Mutating a minibinder against a Clostridium perfringens Mrr domain protein

The target was the restriction endonuclease type IV Mrr domain-containing protein from Clostridium perfringens, possibly a single domain of it.

Target sequence: MDDLDDRDFEIFCAEVFKKQGFKVFLTQETGDYGRDLIINDNIYVECKKFDENNSVGRPILQKLLGAMDMFNIEKGIVITTGKYSNTAKEAAKMSGKLILWDSKDLFKFLMADKKKAQKMIYR

Starting binder sequence: MRRRERREEFKAFLRVFDEIRDRFSPSALRAFFFIFLREVADYIDDESFRRIYDRVARPIRDGNPDDAEEAFSELFRYVASQ

Backbone model:
């Protein structure tokens, strides 16, 4: 059963950021250099809908980091309904530019007031 | 998870739904319910999860969030009875 399609998840994440008072640009499905959202014109977001058995790996983070480097972006966010591999966590730590969120982090962000939501992004 | 903690988490989810039901698109509401159902999946069985999700997703897909709210309320009663 197809429970959730990738675009639905991307739209949800966009609307969550919009609810929290951020400026949001939702990219097109193709040709967008491995970024799904652009927040306040200076934060790149990649949204990966995975089931509980799948992990976001290093290649996904490398693609986002490449896009960030190409456009001189210093902060990126990855959001998944799944898990992160150890190598992905290491890559994020080494770059120092990525925030990694799972569904619990996303839910906390959705439930936060706007002041706390700002702090979750800019700290 | 303790039963009281589950009830409080579920109440928080219902409050968020009340805030977003008229603001978020059908696509976003469907994703919201999927993520929520994943958070509660460990205290419902797989067949019940699928049945409840299908009953929520279909009305949202059809653009009828009031019917989705009824399905969500049914999920709450089911979870509370466990």
């Amino acid at each position: 059963m197809d429970d959730l399609d990738d675009r639905d998840f991307e739209i949800f994440c966009a609307e969550v950021f919009k609810k929290q008072g951020f400026k949001v640009f939702l990219t097109q499905e193709t040709g967008d250099y491995g970024r799904d959202l652009i927040i306040n014109d200076n934060i790149y977001v990649e949204c990966k809908k995975f089931d509980e058995n799948n992990s976001v790996g290093r290649p996904i983070l490398q693609k986002l980091l490449g896009a960030m480097d190409m456009f001189n972006i210093e902060k990126g966010i990855v959001i998944t309904t799944g898990k992160y591999s150890n190598t992905a966590k290491e890559a994020a730590k080494m770059s120092g530019k990525l925030i990694l969120w799972d569904s619990k982090d996303l839910f906390k962000f959705l439930m936060a007031d706007k002041k706390k939501a700002q702090k979750m992004i800019y700290r | 998870m303790r039963r009281r903690e589950r009830r409080e988490e579920f109440k928080a989810f219902l409050r968020v739904f009340d805030e977003i039901r008229d603001r978020f698109s059908p696509s976003a509401l469907r994703a919201f319910f999927f993520i929520f159902l994943r958070e509660v999946a460990d205290y419902i069985d797989d067949e019940s999860f699928r049945r409840i999700y299908d009953r929520v997703a279909r009305p949202i897909r059809d653009g009828n969030p009031d019917d989705a709210e009824e399905a969500f309320s049914e999920l709450f009663r089911y979870v509370a009875s466990q």

All structures and outcomes described here were computed predictions, and none was measured in an experiment.

1. Ser27Gly, in the binder's second helix, was predicted to be neutral. The serine had hydrogen-bonded to target Asp8 and rested against Asp8 and Ile11, whereas glycine only grazed target Leu4 and Asp8. The contacts did not explain why this loss was tolerated. The starting design remained the reference, the best design so far and the basis of the next variant.

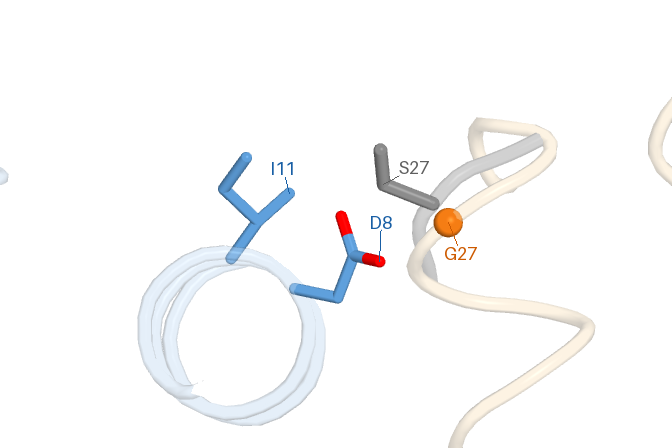
Ser27Gly, with the old side chain in gray, the new residue in orange, and target Asp8 and Ile11 in blue. These views use one predicted model apiece and draw its polar contacts as dashes; the discussion ignores those that don't recur across predictions.

2. Phe13Tyr, in the first helix, was predicted to be beneficial. Both rings lay against target Phe107, so the added hydroxyl preserved the aromatic pairing. Nearby, binder Val16 gained target Phe107, and binder Ile20 traded target Lys19 for Leu110, although the second helix lost some packing. The benefit may have come from a better seating of the first helix. This variant became the reference.

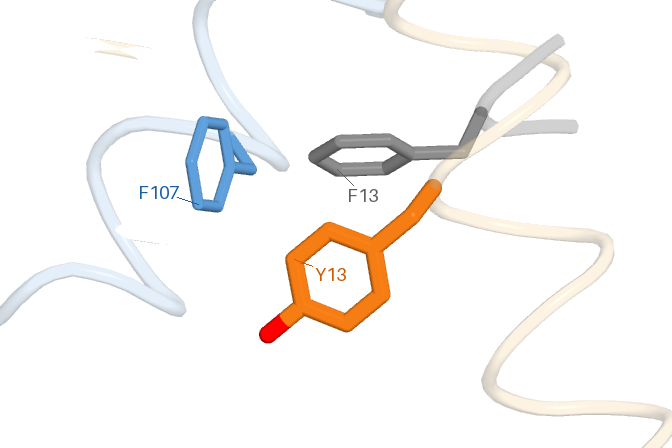
Phe13Tyr beside target Phe107.

3. Together, Ile35Leu and Glu39His in the second helix were predicted to be neutral. Leucine kept isoleucine's contacts with target Thr81 and Phe107 but exchanged Phe9 for Leu4. The glutamate had only brushed target Ser103, and histidine found no lasting partner. Either both effects were small or they cancelled, and neither mutation was kept.

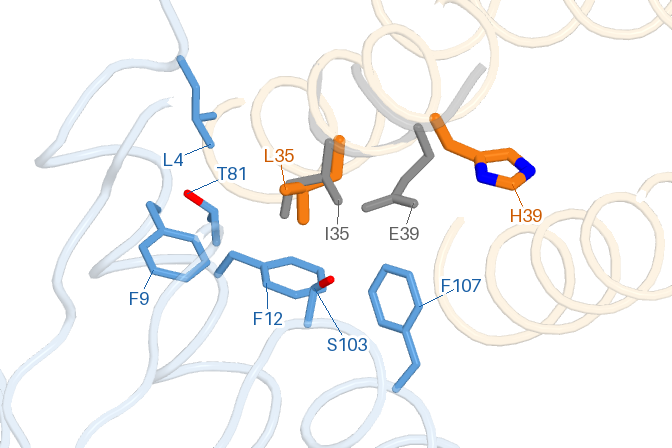
Ile35Leu and Glu39His with target Leu4, Phe9, Phe12, Thr81, Ser103 and Phe107.

4. Ser27Gly, now on the reference carrying Tyr13, was predicted to be deleterious and was discarded. The hydrogen bond to target Asp8 and the packing against target Ile11 disappeared, as did the first-helix contacts gained in variant 2. Those extra losses may explain why a mutation that had been neutral in one background was costly in another.

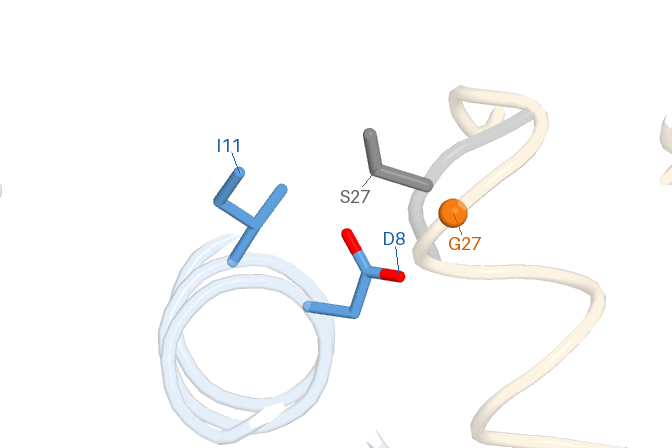
Ser27Gly near target Asp8 and Ile11.

5. The prediction for Val16Ala in the first helix, with Arg23Thr in the following loop, was beneficial. Alanine still touched target Phe107 and Met111 but gave up Leu110, which binder Phe32 picked up, while binder Phe36 gained target Phe12 and Ser103. Threonine made no stable contact but removed a positive charge near target Lys19. Closer packing or reduced repulsion could have outweighed the lost salt bridge between binder Glu19 and target Lys19. Neither mutation was tested alone, and both entered the reference.

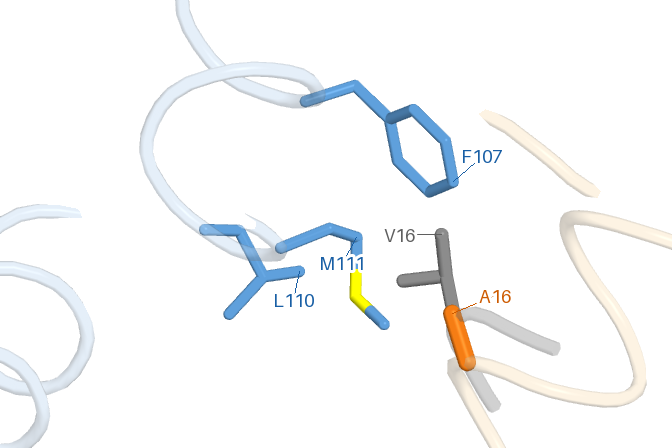
Val16Ala with target Phe107, Leu110 and Met111.

6. Ser27Gly combined with Ala57Arg, in the third helix, was predicted to be deleterious. Arginine formed a salt bridge with target Asp3 where alanine had no partner, but glycine again forfeited the hydrogen bond to target Asp8 and the contact with Ile11. The new charge pair was apparently too little compensation, and the reference stood.

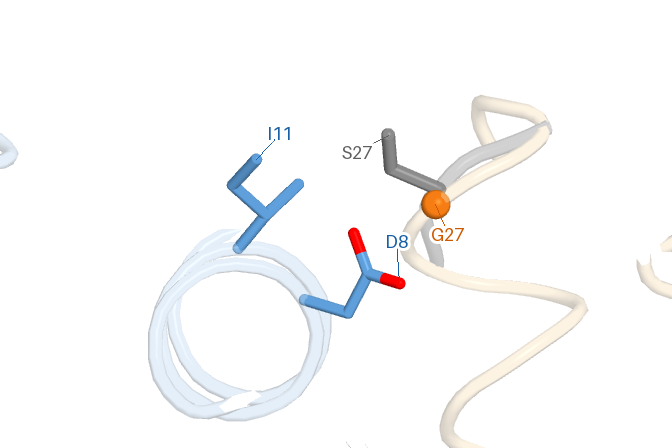
Ser27Gly alongside target Asp8 and Ile11.

7. Glu19Pro in the first helix and Ala28His in the second were jointly predicted to be strongly deleterious. This variant could not be placed reliably on the target and was dropped. In the reference, the glutamate had only skimmed target Met111, while the alanine sat against target Phe12. Proline may have disrupted its helix, or histidine may have been too large for the space.

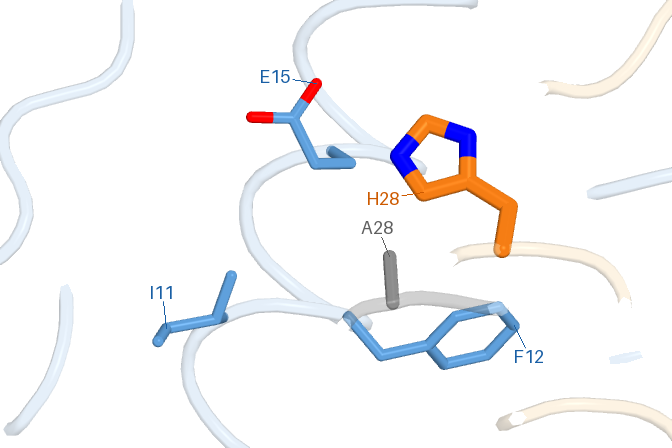
Ala28His with target Ile11, Phe12 and Glu15.

8. Ala16Phe with Ala31Tyr was predicted to be strongly deleterious, and no dependable binding arrangement emerged. Binder Ala16 had faced target Phe107 and Met111, and binder Ala31, in the second helix, had faced target Asp8 and Phe12. Where a methyl group already reached the target, an aromatic ring probably lacked room, though either mutation could have been responsible. Both alanines stayed.

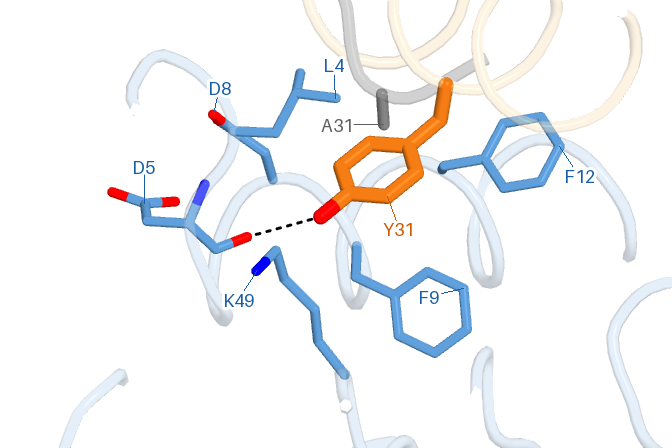
Ala31Tyr among target Leu4, Asp5, Asp8, Phe9, Phe12 and Lys49.

9. Tyr13Arg and Phe34Leu, in the first and second helices, gave a neutral prediction. Arginine lay against target Phe107 as tyrosine had, plausibly because its long chain and flat charged group also suit an aromatic face. Leucine touched target Leu4, where phenylalanine had touched Asp2. Both positions seemed adaptable, but the reference did not change.

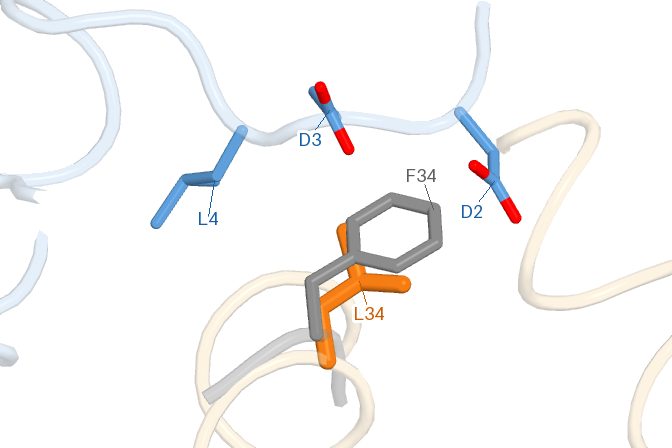
Phe34Leu with target Asp2, Asp3 and Leu4.

10. Phe24Leu in the loop, paired with Phe36Tyr in the second helix, was predicted to be neutral. Binder Phe24 had spanned target Phe12, Glu15, Val16, Lys19 and Leu110, of which leucine reached only Glu15 and Lys19. Tyrosine kept the packing against target Phe12, Ser103 and Phe107 and added hydrogen bonds to the backbone of Ser103 and Phe107. That gain may have offset the loss in the loop. The pair was not adopted.

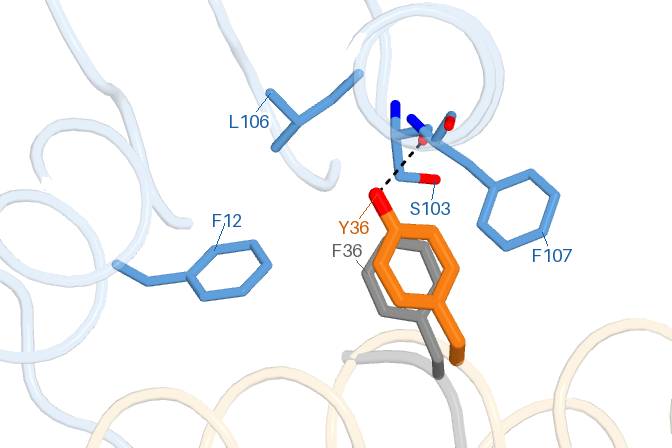
Phe36Tyr with target Phe12, Ser103, Leu106 and Phe107.

11. Phe24Ala plus Arg61Met, in the third helix, was predicted to be strongly deleterious and was rejected. Of the ring's broad set of contacts, alanine retained only a glancing one with target Glu15. Binder position 61 was marginal before and after, brushing target Met1 and then Asp3, so removal of the ring was the likelier cause.

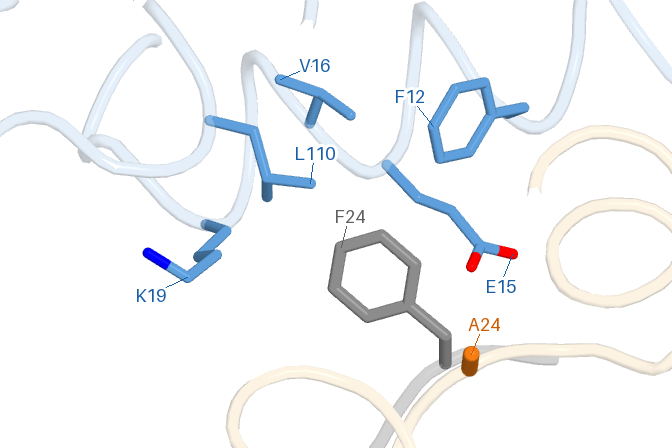
Phe24Ala with target Phe12, Glu15, Val16, Lys19 and Leu110.

12. For Ala16Leu with Phe24Lys, the predicted effect was strongly deleterious. Leucine met target Leu110 and Met111 in place of Phe107 and Met111, while lysine held no consistent contact. The binder shifted, and its Ser25 lost the hydrogen bonds to target Glu15. A positive charge probably suited the largely nonpolar patch beside target Lys19 poorly, though the bulkier leucine may have contributed. Neither was retained.

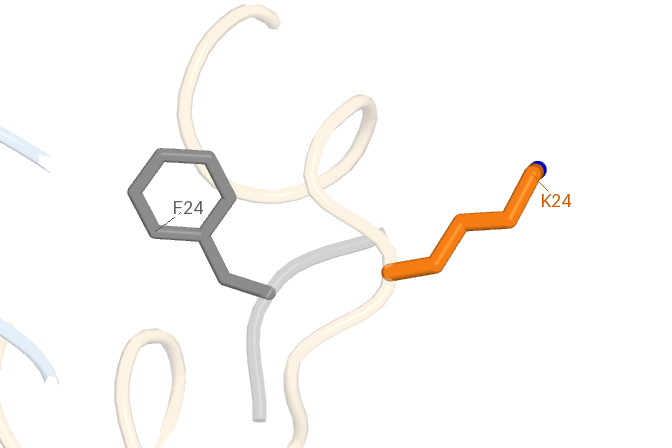
Phe24Lys, with the old binder laid onto the new pose and no target residue near enough to draw.

13. Ile35Leu alone was predicted to be deleterious. Leucine kept the contacts with target Leu4, Phe9, Phe12 and Thr81 and even added Phe107, but neighboring binder Phe36 lost target Phe12, Ser103 and Phe107. Moving the side chain's branch point may have displaced that ring, which had been less engaged when variant 3 came out neutral. Isoleucine was kept.

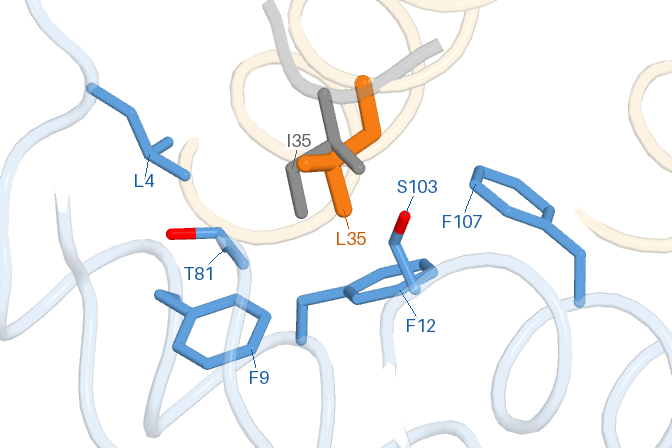
Ile35Leu with target Leu4, Phe9, Phe12, Thr81, Ser103 and Phe107.

14. The combination of Phe24Met and Arg61Phe was predicted to be deleterious and was set aside. Methionine reached target Phe12, Glu15, Val16 and Lys19 but missed Leu110, and binder position 61 lost its faint contact with target Met1. A flexible nonpolar chain seemed only a partial substitute for the loop's ring, although its effect was not isolated.

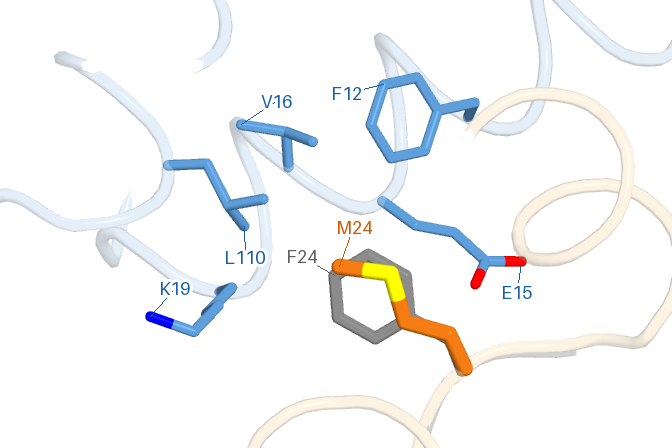
Phe24Met with target Phe12, Glu15, Val16, Lys19 and Leu110.

15. Ser27Gly and Ile35Leu together were predicted to be deleterious. Glycine lost the hydrogen bond to target Asp8, leucine again added target Phe107, and binder Phe36 lost target Phe12. This echoed variants 4 and 13, with no sign that either mutation rescued the other, and the reference was unchanged.

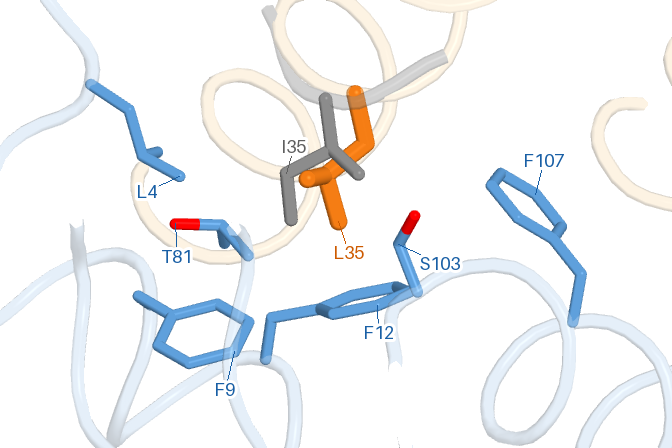
Ile35Leu among target Leu4, Phe9, Phe12, Thr81, Ser103 and Phe107.

16. Phe32Gln with Ile35Leu, both in the second helix, was predicted to be strongly deleterious and was dropped. The phenylalanine had bridged target Phe12, Phe107 and Leu110, whereas glutamine reached only Phe12. Leucine kept isoleucine's partners, but binder Phe36 lost its packing. Since Ile35Leu alone had cost less, the extra penalty probably came from placing a polar amide against this hydrophobic surface.

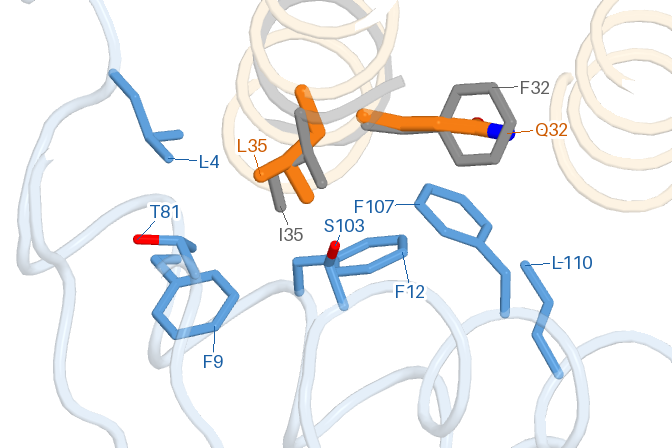
Phe32Gln and Ile35Leu with target Leu4, Phe9, Phe12, Thr81, Ser103, Phe107 and Leu110.

17. Phe24Glu and Phe36Asp drew a strongly deleterious prediction, with no trustworthy placement of the binder. Both rings had rested against target Phe12 and its surroundings. Carboxylates are costly to remove from water and cover less nonpolar surface, which likely explained the result. Both phenylalanines remained.

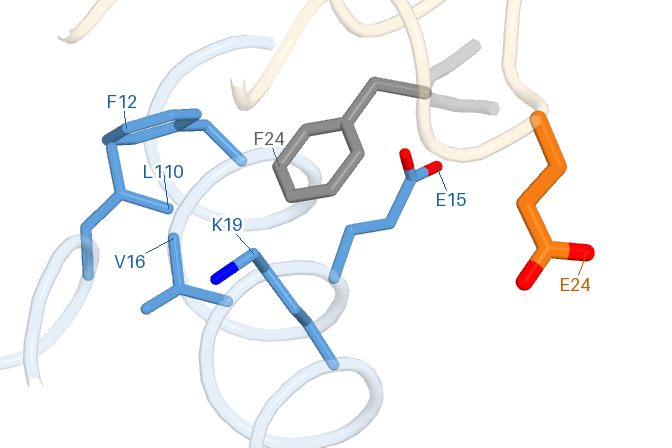
Phe24Glu, with the variant laid onto the earlier design's pose, beside target Phe12, Glu15, Val16, Lys19 and Leu110.

18. Lys11Leu in the first helix, with Glu39His in the second, was predicted to be beneficial and became the reference. Neither lysine nor leucine engaged the target consistently, nor did histidine. However, binder Glu39 had lain near target Glu52, so replacing it may have relieved a repulsion not seen at the time of variant 3. Leucine might instead have stabilized the binder's own helix, and the two effects could not be separated.

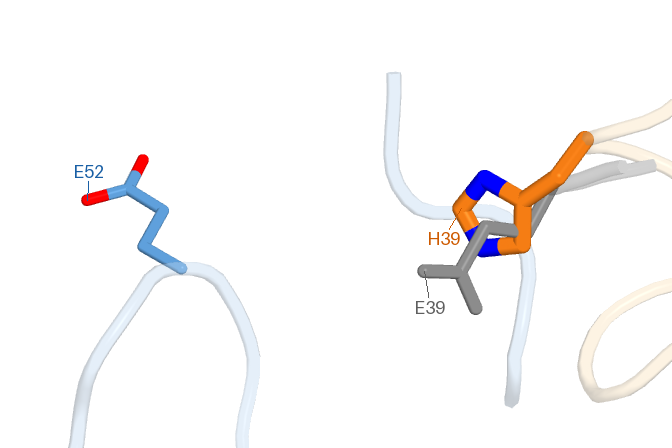
Glu39His with target Glu52.

Variant 18 was the best design overall, carrying Lys11Leu, Phe13Tyr, Val16Ala, Arg23Thr and Glu39His. It was predicted to be far better than the start, and its interface was modelled with confidence.

Final binder sequence: MRRRERREEFLAYLRAFDEIRDTFSPSALRAFFFIFLRHVADYIDDESFRRIYDRVARPIRDGNPDDAEEAFSELFRYVASQ

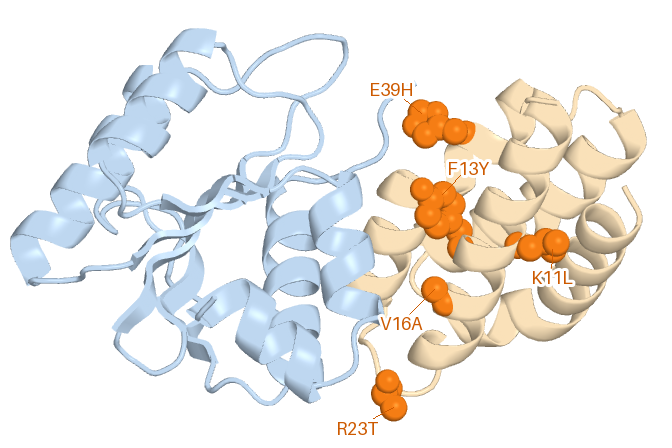
The whole final complex, with the target in pale blue, the binder in pale orange and the side chains that differ from the start as orange spheres.

Against this target, the predictions favored nonpolar coverage of the surface around its Phe12, Phe107 and Leu110. Binder Phe24, Phe32 and Phe36 supplied large aromatic rings there, and tyrosine at position 36 was tolerated in a neutral pair. Isoleucine was preferred to leucine at binder position 35, facing target Leu4, Phe9, Phe12 and Thr81. Tyrosine at binder position 13 suited target Phe107, and small side chains appeared to fit best at binder positions 16, 28 and 31, although these were only changed in pairs. Around this core, the favored design kept hydrogen bonds from binder Ser25 to target Glu15 and from binder Ser27 to target Asp8, plus a salt bridge from binder Arg30 to that same aspartate.

The predictions also favored variants that removed like charges at binder positions 23 and 39, near target Lys19 and Glu52. They generally disfavored binders with a tiny or charged residue at position 24, glutamine at 32, aspartate at 36, glycine at 27, proline at 19, or bulky replacements for the closely packed alanines.